The starting design is a 76-residue minibinder that lays its third helix across a mostly helical surface of a DUF1273 family protein from Bacteroidales, with its first helix touching one edge.

Target sequence: MYNKNVAITGSTIEKTTKYDQFREDKIRMELYRIILPLYNEGYRTFTCNPHSYIGLLGADTIVMLREAGKCPEIILSVAIPETAFPADTDKVYCALYDDLIKQADNKKILPEKEFFGNALVGGHIICYYDDFSTEMQQICASGTPYTNIRKMI

Starting design: MTIEEYFELLEELREEYEEVKAAGGSEEELEEIKEEILDVIEETKEFYEENKDKLPDPDAVIFMIVMAARNFRVIY

This is the structural model for those sequences.
């Protein structure tokens, strides 16, 4: 019914970032609390940039919702940047990344600029950016509804 | 036990696992803790199935159980 996309993106994962289960489980719970109401409003397609910290965890949250028997019509799309996966030295992030790529309903190589441009005309943007970043200024100016999770974690 | 006590136990076991690993614990020691975590996850699922109509937010509870199980598959 709703064809509009929900984008999940944010700042790129830093190469030196190490997996922290306690912090990331809190972030997954916040993503759950954002994604579930959007699904209940009628959104179905969620497109994640898995090189971004929140895009990776957002994709993981969607897989978990599916495993929990929730959101039966949810569609996980992954927009893979042309660059190498930035957290390539952490075994857990690499395992998570590989698993999410395999479980995605749709996957496409898509430059980050093009993904971001598509997000600005979509249905909703779940993001993690500094309030004064160029990205947040563009999102605010677009008029597209958004949730900046940075204010919540 | 309450559902909160199950999640507290899972968190305690995960902390124990990380402490033993950091101290250079044997594969056998780590495997014993992993088996206990798996047992508690199953007990938590059973408690959920038996009591979900009495829980204030059963959808959040099943999501948290799935999260615990998935972290286990990805990490260990």
């Amino acid at each position: 019914m709703y064809n509009k996309n929900v984008a999940i993106t944010g700042s790129t994962i830093e190469k030196t970032t190490k997996y922290d289960q306690f912090r990331e489980d809190k972030i997954r719970m916040e993503l759950y609390r954002i994604i579930l109401p959007l699904y209940n409003e009628g959104y179905r397609t969620f497109t994640c940039n898995p090189h971004s910290y929140i895009g990776l965890l957002g994709a993981d949250t969607i897989v978990m919702l599916r495993e929990a028997g929730k959101c039966p019509e949810i569609i996980l799309s992954v927009a893979i940047p042309e660059t190498a996966f930035p957290a390539d030295t952490d075994k857990v992030y690499c395992a998570l990344y590989d698993d999410l790529i395999k479980q995605a309903d749709n996957k496409k190589i898509l430059p980050e600029k093009e993904f971001f441009g598509n997000a600005l005309v979509g249905g909703h943007i779940i993001c993690y950016y500094d309030d004064f970043s160029t990205e947040m200024q563009q999102i605010c100016a677009s008029g597209t509804p958004y949730t900046n999770i940075r204010k919540m974690i | 036990m309450t559902i909160e006590e199950y999640f507290e136990l899972l968190e305690e076991l995960r902390e124990e696992y990380e402490e033993v690993k950091a101290a250079g614990g044997s594969e056998e020691e780590l495997e014993e803790i992993k088996e206990e975590i798996l047992d508690v996850i199953e007990e938590t699922k059973e408690f959920y199935e038996e009591n979900k109509d009495k829980l204030p937010d059963p959808d959040a509870v099943i999501f948290m159980i799935v999260m615990a199980a998935r972290n286990f598959r990805v990490i260990y």

Along helix 3, binder F63, V66 and M67 gather around target M64. Binder R70 forms salt bridges with target D60, E67 and D99, and binder N71 hydrogen-bonds to target Y19 and D25. Helix 1 meets target Q21, F22 and D25. All structures and binding changes here come from computation, and none has been observed experimentally.

Round 1. What do F72Y and Y76Q, at the binder's C-terminal end, do to the starting design?

Result: The pair is computed to be favorable and is carried forward. Binder F72 has no stable contact, whereas tyrosine rests against target Q21 and hydrogen-bonds to it. Q76 also hydrogen-bonds to that glutamine, which Y76 only grazes. Satisfying its amide may outweigh the loss of binder R14's salt bridge to target D25, though neither edit can be credited alone.

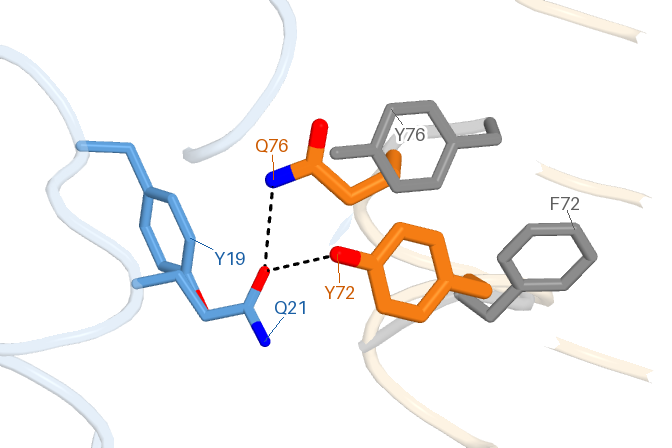
F72Y and Y76Q near target Y19 and Q21, with old side chains gray, new ones orange and target residues blue. Dashes in these pictures mark polar contacts in a single prediction; the text goes by what most predictions agree on, which may be fewer bonds.

Round 2. How does the best design so far respond to A60W and F63Y in helix 3?

Result: Predicted affinity falls. Tryptophan lies against target M29, Y32 and R33, but the backbone hydrogen bond from binder A60 to target Y32 disappears. Y63 keeps most of phenylalanine's neighbors, losing target M29 and hydrogen-bonding to the backbone of target R28. The added bulk or the hydroxyl may suit this largely nonpolar patch poorly.

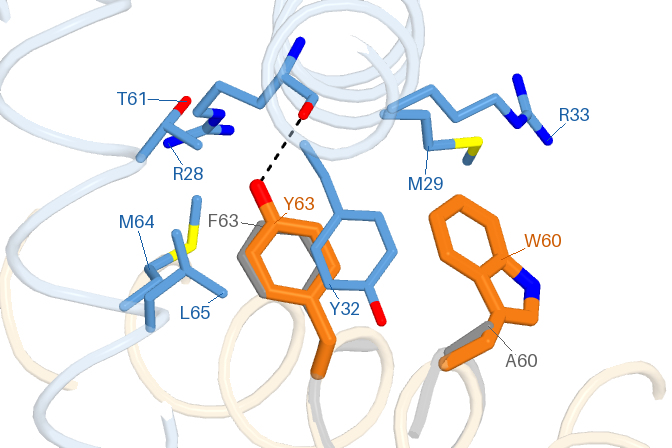
A60W and F63Y among target R28, M29, Y32, R33 and M64.

Round 3. What follows from R73A and V74I, late in helix 3?

Result: The pair is predicted to be neutral and is not kept. Binder position 73 has no lasting contact with either side chain, and position 74 trades target D99 for V92. That better hydrophobic match may be offset by hydrogen bonds lost at binder N71 and Y72.

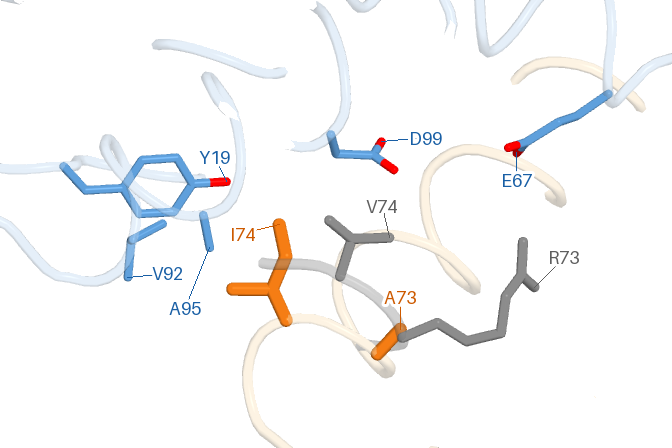
R73A and V74I near target E67, V92 and D99.

Round 4. How do I62M and V66I, a helical turn apart, fare?

Result: This variant is a poorer predicted binder. Binder I62 sits against target A68, which methionine hardly reaches, while I66 keeps valine's partners, target M64, E67 and A68. Binder A60 loses its hydrogen bond and R70 its salt bridge to target E67, suggesting that the larger or more flexible side chains nudge the helix.

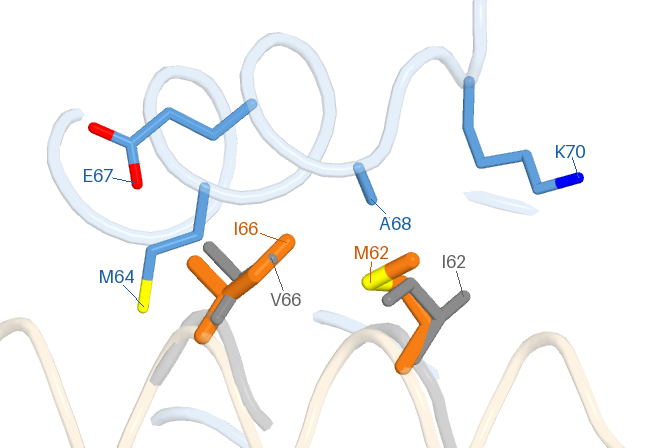
I62M and V66I beside target M64, E67 and A68.

Round 5. What happens with V66Y and N71M in helix 3?

Result: Predicted affinity drops sharply. Tyrosine keeps target M64 and A68 but exchanges target E67 for K70. Methionine cannot reproduce binder N71's hydrogen bonds to target Y19 and D25, and only brushes the surface. Leaving those polar groups without their partner is a plausible cost, although the bulky ring could contribute.

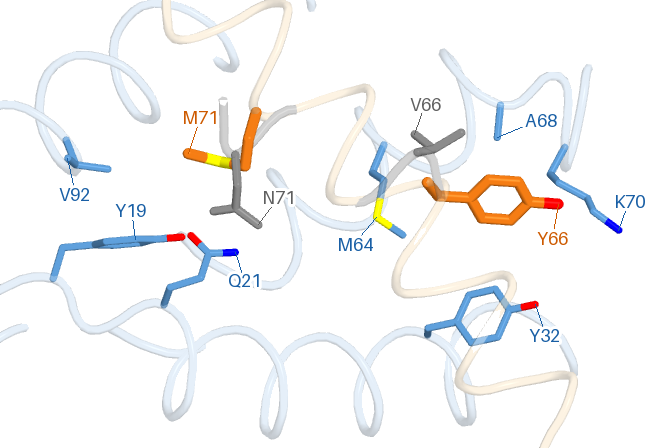
V66Y and N71M with target Y19, Q21, M64, A68 and K70.

Round 6. What is the effect of R14Y in helix 1 with V74G in helix 3?

Result: The combination is computed to be unfavorable. Tyrosine makes only glancing contact with target Q21, where arginine rests, and glycine gives up valine's contact with target D99. Binder R70 also loses its salt bridge to D99 and lies near the like-charged target R28. Glycine may loosen the helix that positions it.

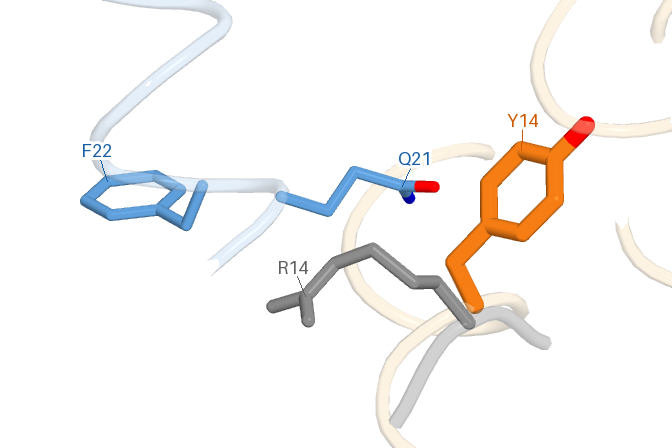
R14Y beside target Q21 and F22.

Round 7. How does the design take F63E in helix 3 and Q76Y at the tail?

Result: The pair is predicted to be strongly deleterious, and no reliable bound arrangement emerges. Binder F63 normally nestles among target M29, Y32, T61, M64 and L65, where a carboxylate would probably be costly to bury. The second edit removes the glutamine that hydrogen-bonds to target Q21.

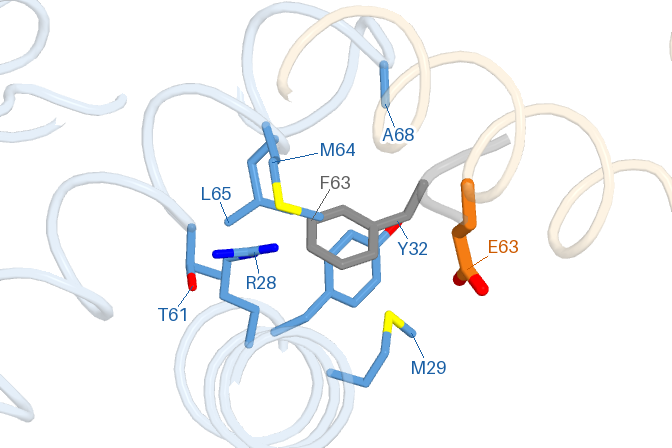
F63E amid target M29, Y32, T61, M64 and L65.

Round 8. What about A60K and A68V, both in helix 3?

Result: Predicted affinity is essentially unchanged, and the edits are dropped. Lysine preserves the backbone hydrogen bond to target Y32 and adds contact with target M29, but comes close to the positive target R33, so gain and repulsion may cancel. Binder position 68 stays out of steady contact.

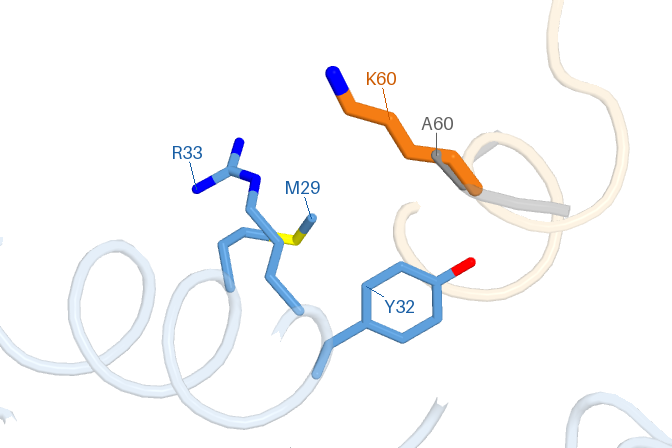
A60K near target M29, Y32 and R33.

Round 9. What comes of E15K in helix 1 and K45L in helix 2?

Result: The variant is a better predicted binder and becomes the best design so far, joining these edits to F72Y and Y76Q. Neither position touches the target consistently, before or after. Binder R14 gains contact with target F22, but the contacts otherwise leave the improvement unexplained.

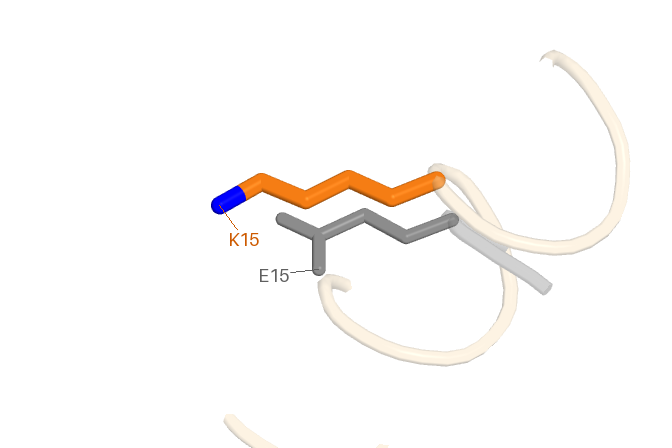
E15K, with no target residue close enough to be drawn.

Round 10. What do D59E and R70K, both preserving charge in helix 3, do?

Result: They are computed to be highly unfavorable, leaving the binder's placement uncertain. Before the edits, binder D59 pairs with target K70, and binder R70 bridges target D60, E67 and D99. Lysine probably cannot span these acids as arginine's broad guanidinium group does, and the longer glutamate may also alter its pairing.

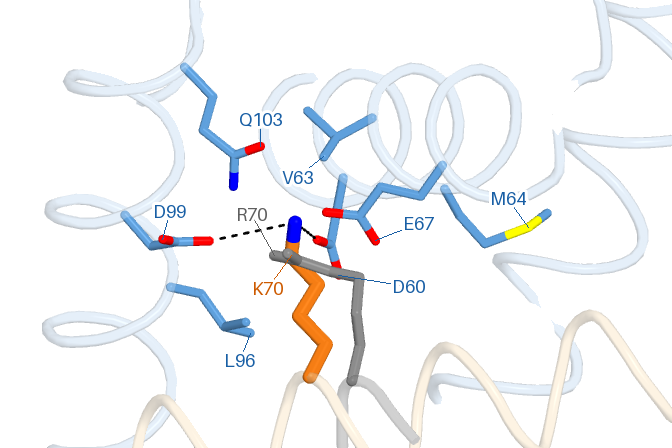
R70K among target D60, E67 and D99.

Round 11. How does F63Y fare alongside I75V, further along helix 3?

Result: Predicted affinity falls steeply, and the complex cannot be modelled with confidence. The hydroxyl again goes to the largely nonpolar site of binder F63, while valine shortens a side chain that now lies against target Y19, V92 and L96. Both hydrophobic patches may suffer together.

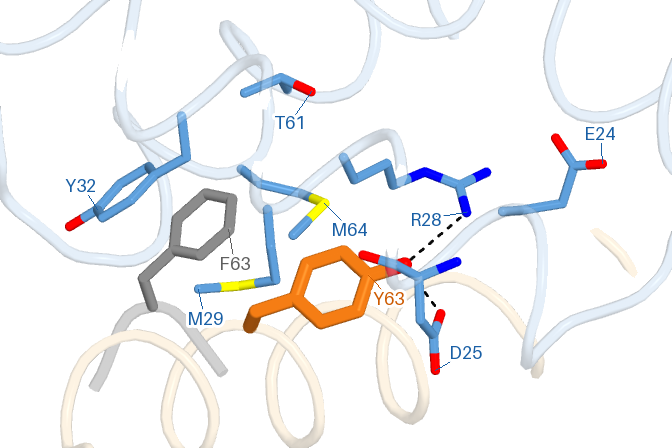
F63Y near target R28, M29, Y32, T61 and M64.

Round 12. What happens when F63W and Y72F exchange aromatic residues in helix 3?

Result: This is a much poorer predicted binder, with no dependable docked structure. Tryptophan may be too large for the space between target M29, Y32 and M64, and phenylalanine lacks the hydroxyl that binder Y72 offers target Q21.

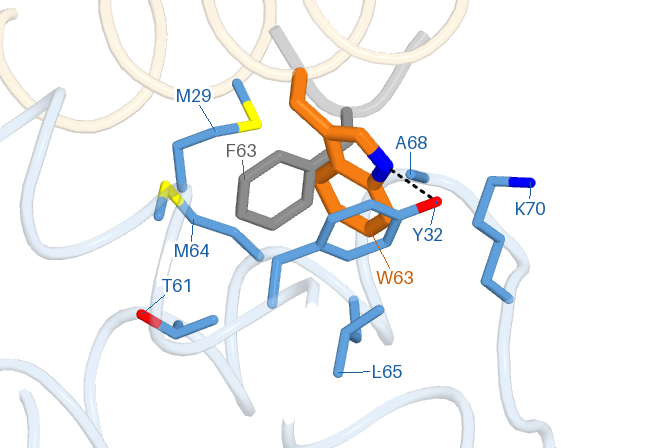
F63W surrounded by target M29, Y32, M64 and L65.

Round 13. What do R14L in helix 1 and I75L in helix 3 bring?

Result: The edits are predicted to be severely deleterious. Binder L14 retains arginine's contacts with target Q21 and F22, but L75 loses isoleucine's hold on target Y19, V92 and L96. Hydrogen bonds from binder N71 to target Y19 and binder Y72 to target Q21 also vanish. This suggests that isoleucine's shape helps seat the helix end.

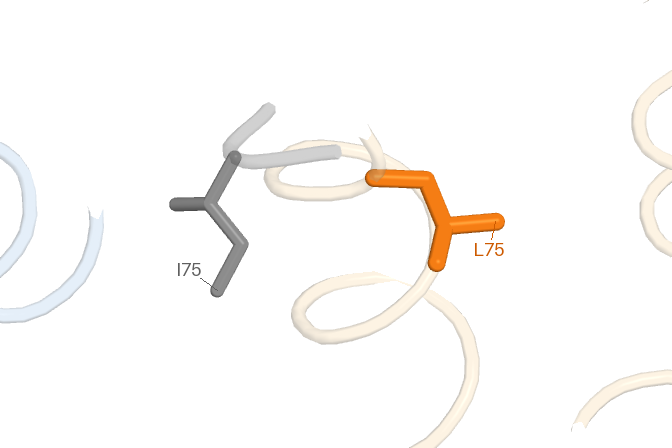
I75L, with the old binder laid onto the new pose and no target residue near enough to be drawn.

Round 14. How does the design respond to D59F and Y72N, toward opposite ends of helix 3?

Result: Predicted affinity falls a long way. Phenylalanine touches target Y32, L36 and K70 but forfeits aspartate's salt bridge to that lysine. Asparagine, apparently too short, loses both tyrosine's packing and its hydrogen bond at target Q21. Salt bridges gained by binder D57 and R73 do not rescue the variant.

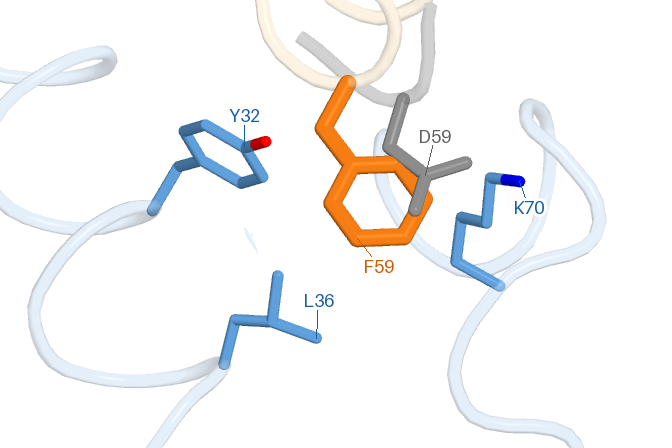
D59F beside target Y32, L36 and K70.

Round 15. What is the outcome of F63E with R70M in helix 3?

Result: The pair is computed to be very unfavorable, and no trustworthy binding position is found. Glutamate brings charge to the hydrophobic site around target M64, while methionine removes the charge that complements target D60, E67 and D99. Either mismatch could be responsible.

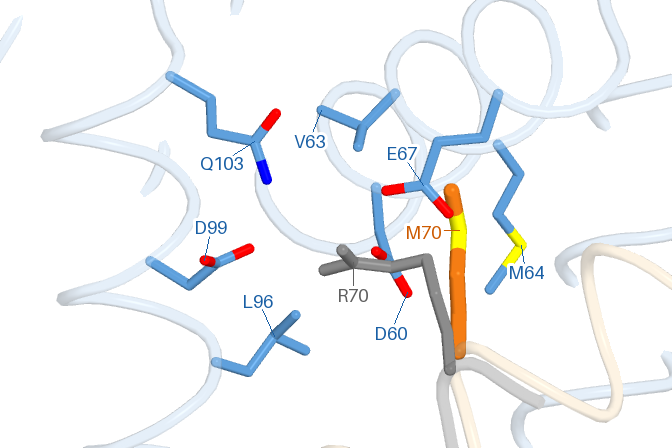
R70M near target D60, E67 and D99, with the variant laid onto the earlier design's pose.

Round 16. What do M64K in helix 3 and Q76E at the tail do?

Result: They make a poorer predicted binder. Lysine still touches target M29, as binder M64 does, but puts a charge near a nonpolar partner. Glutamate loses the tail's faint contact with target Y19 and Q21, and binder Y72 lets go of Q21 too, which may account for part of the decline.

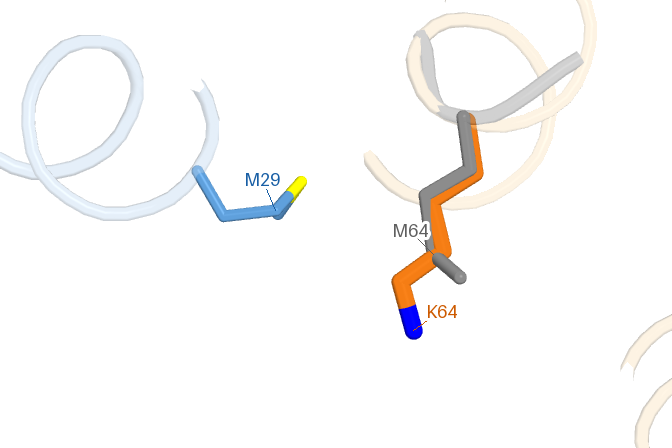
M64K next to target M29.

The best design overall comes from round 9. It carries E15K, K45L, F72Y and Y76Q, and is a far better predicted binder than the start, with a confidently modelled interface.

Final design: MTIEEYFELLEELRKEYEEVKAAGGSEEELEEIKEEILDVIEETLEFYEENKDKLPDPDAVIFMIVMAARNYRVIQ

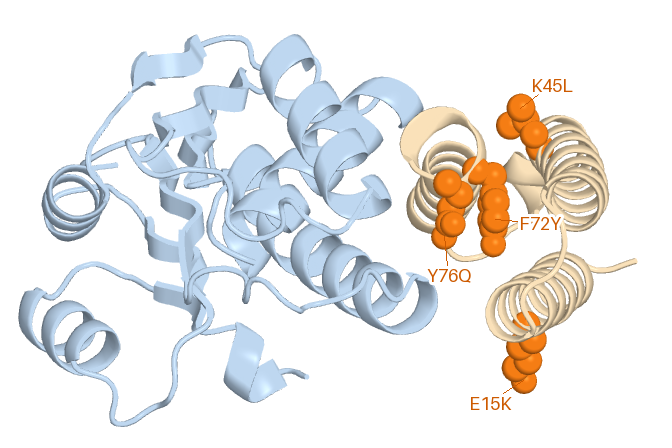
The whole final complex, with the target pale blue, the binder pale orange and side chains that differ from the start as orange spheres.

Because the edits come in pairs, preferences at single positions are inferences. The predictions favor a helix anchored by phenylalanine at binder position 63, among target M29, Y32 and M64, and by arginine at 70, facing target D60, E67 and D99. Around these, they favor keeping binder I62, V66, M64 and M67 for nonpolar packing, binder D59 opposite target K70, and the backbone hydrogen bond from binder position 60 to target Y32. Near the C-terminus, they favor asparagine at binder 71 for target Y19 and D25, tyrosine at 72 for target Q21, and isoleucine at 75 for target Y19, V92 and L96. Binder positions 68 and 73 appear tolerant.

The predictions argue against charge or added bulk at binder 63, against trading polar partners for hydrophobic ones at 59, 70 or 71, and against assuming that a similar side chain, such as lysine for R70 or leucine for I75, will serve equally well.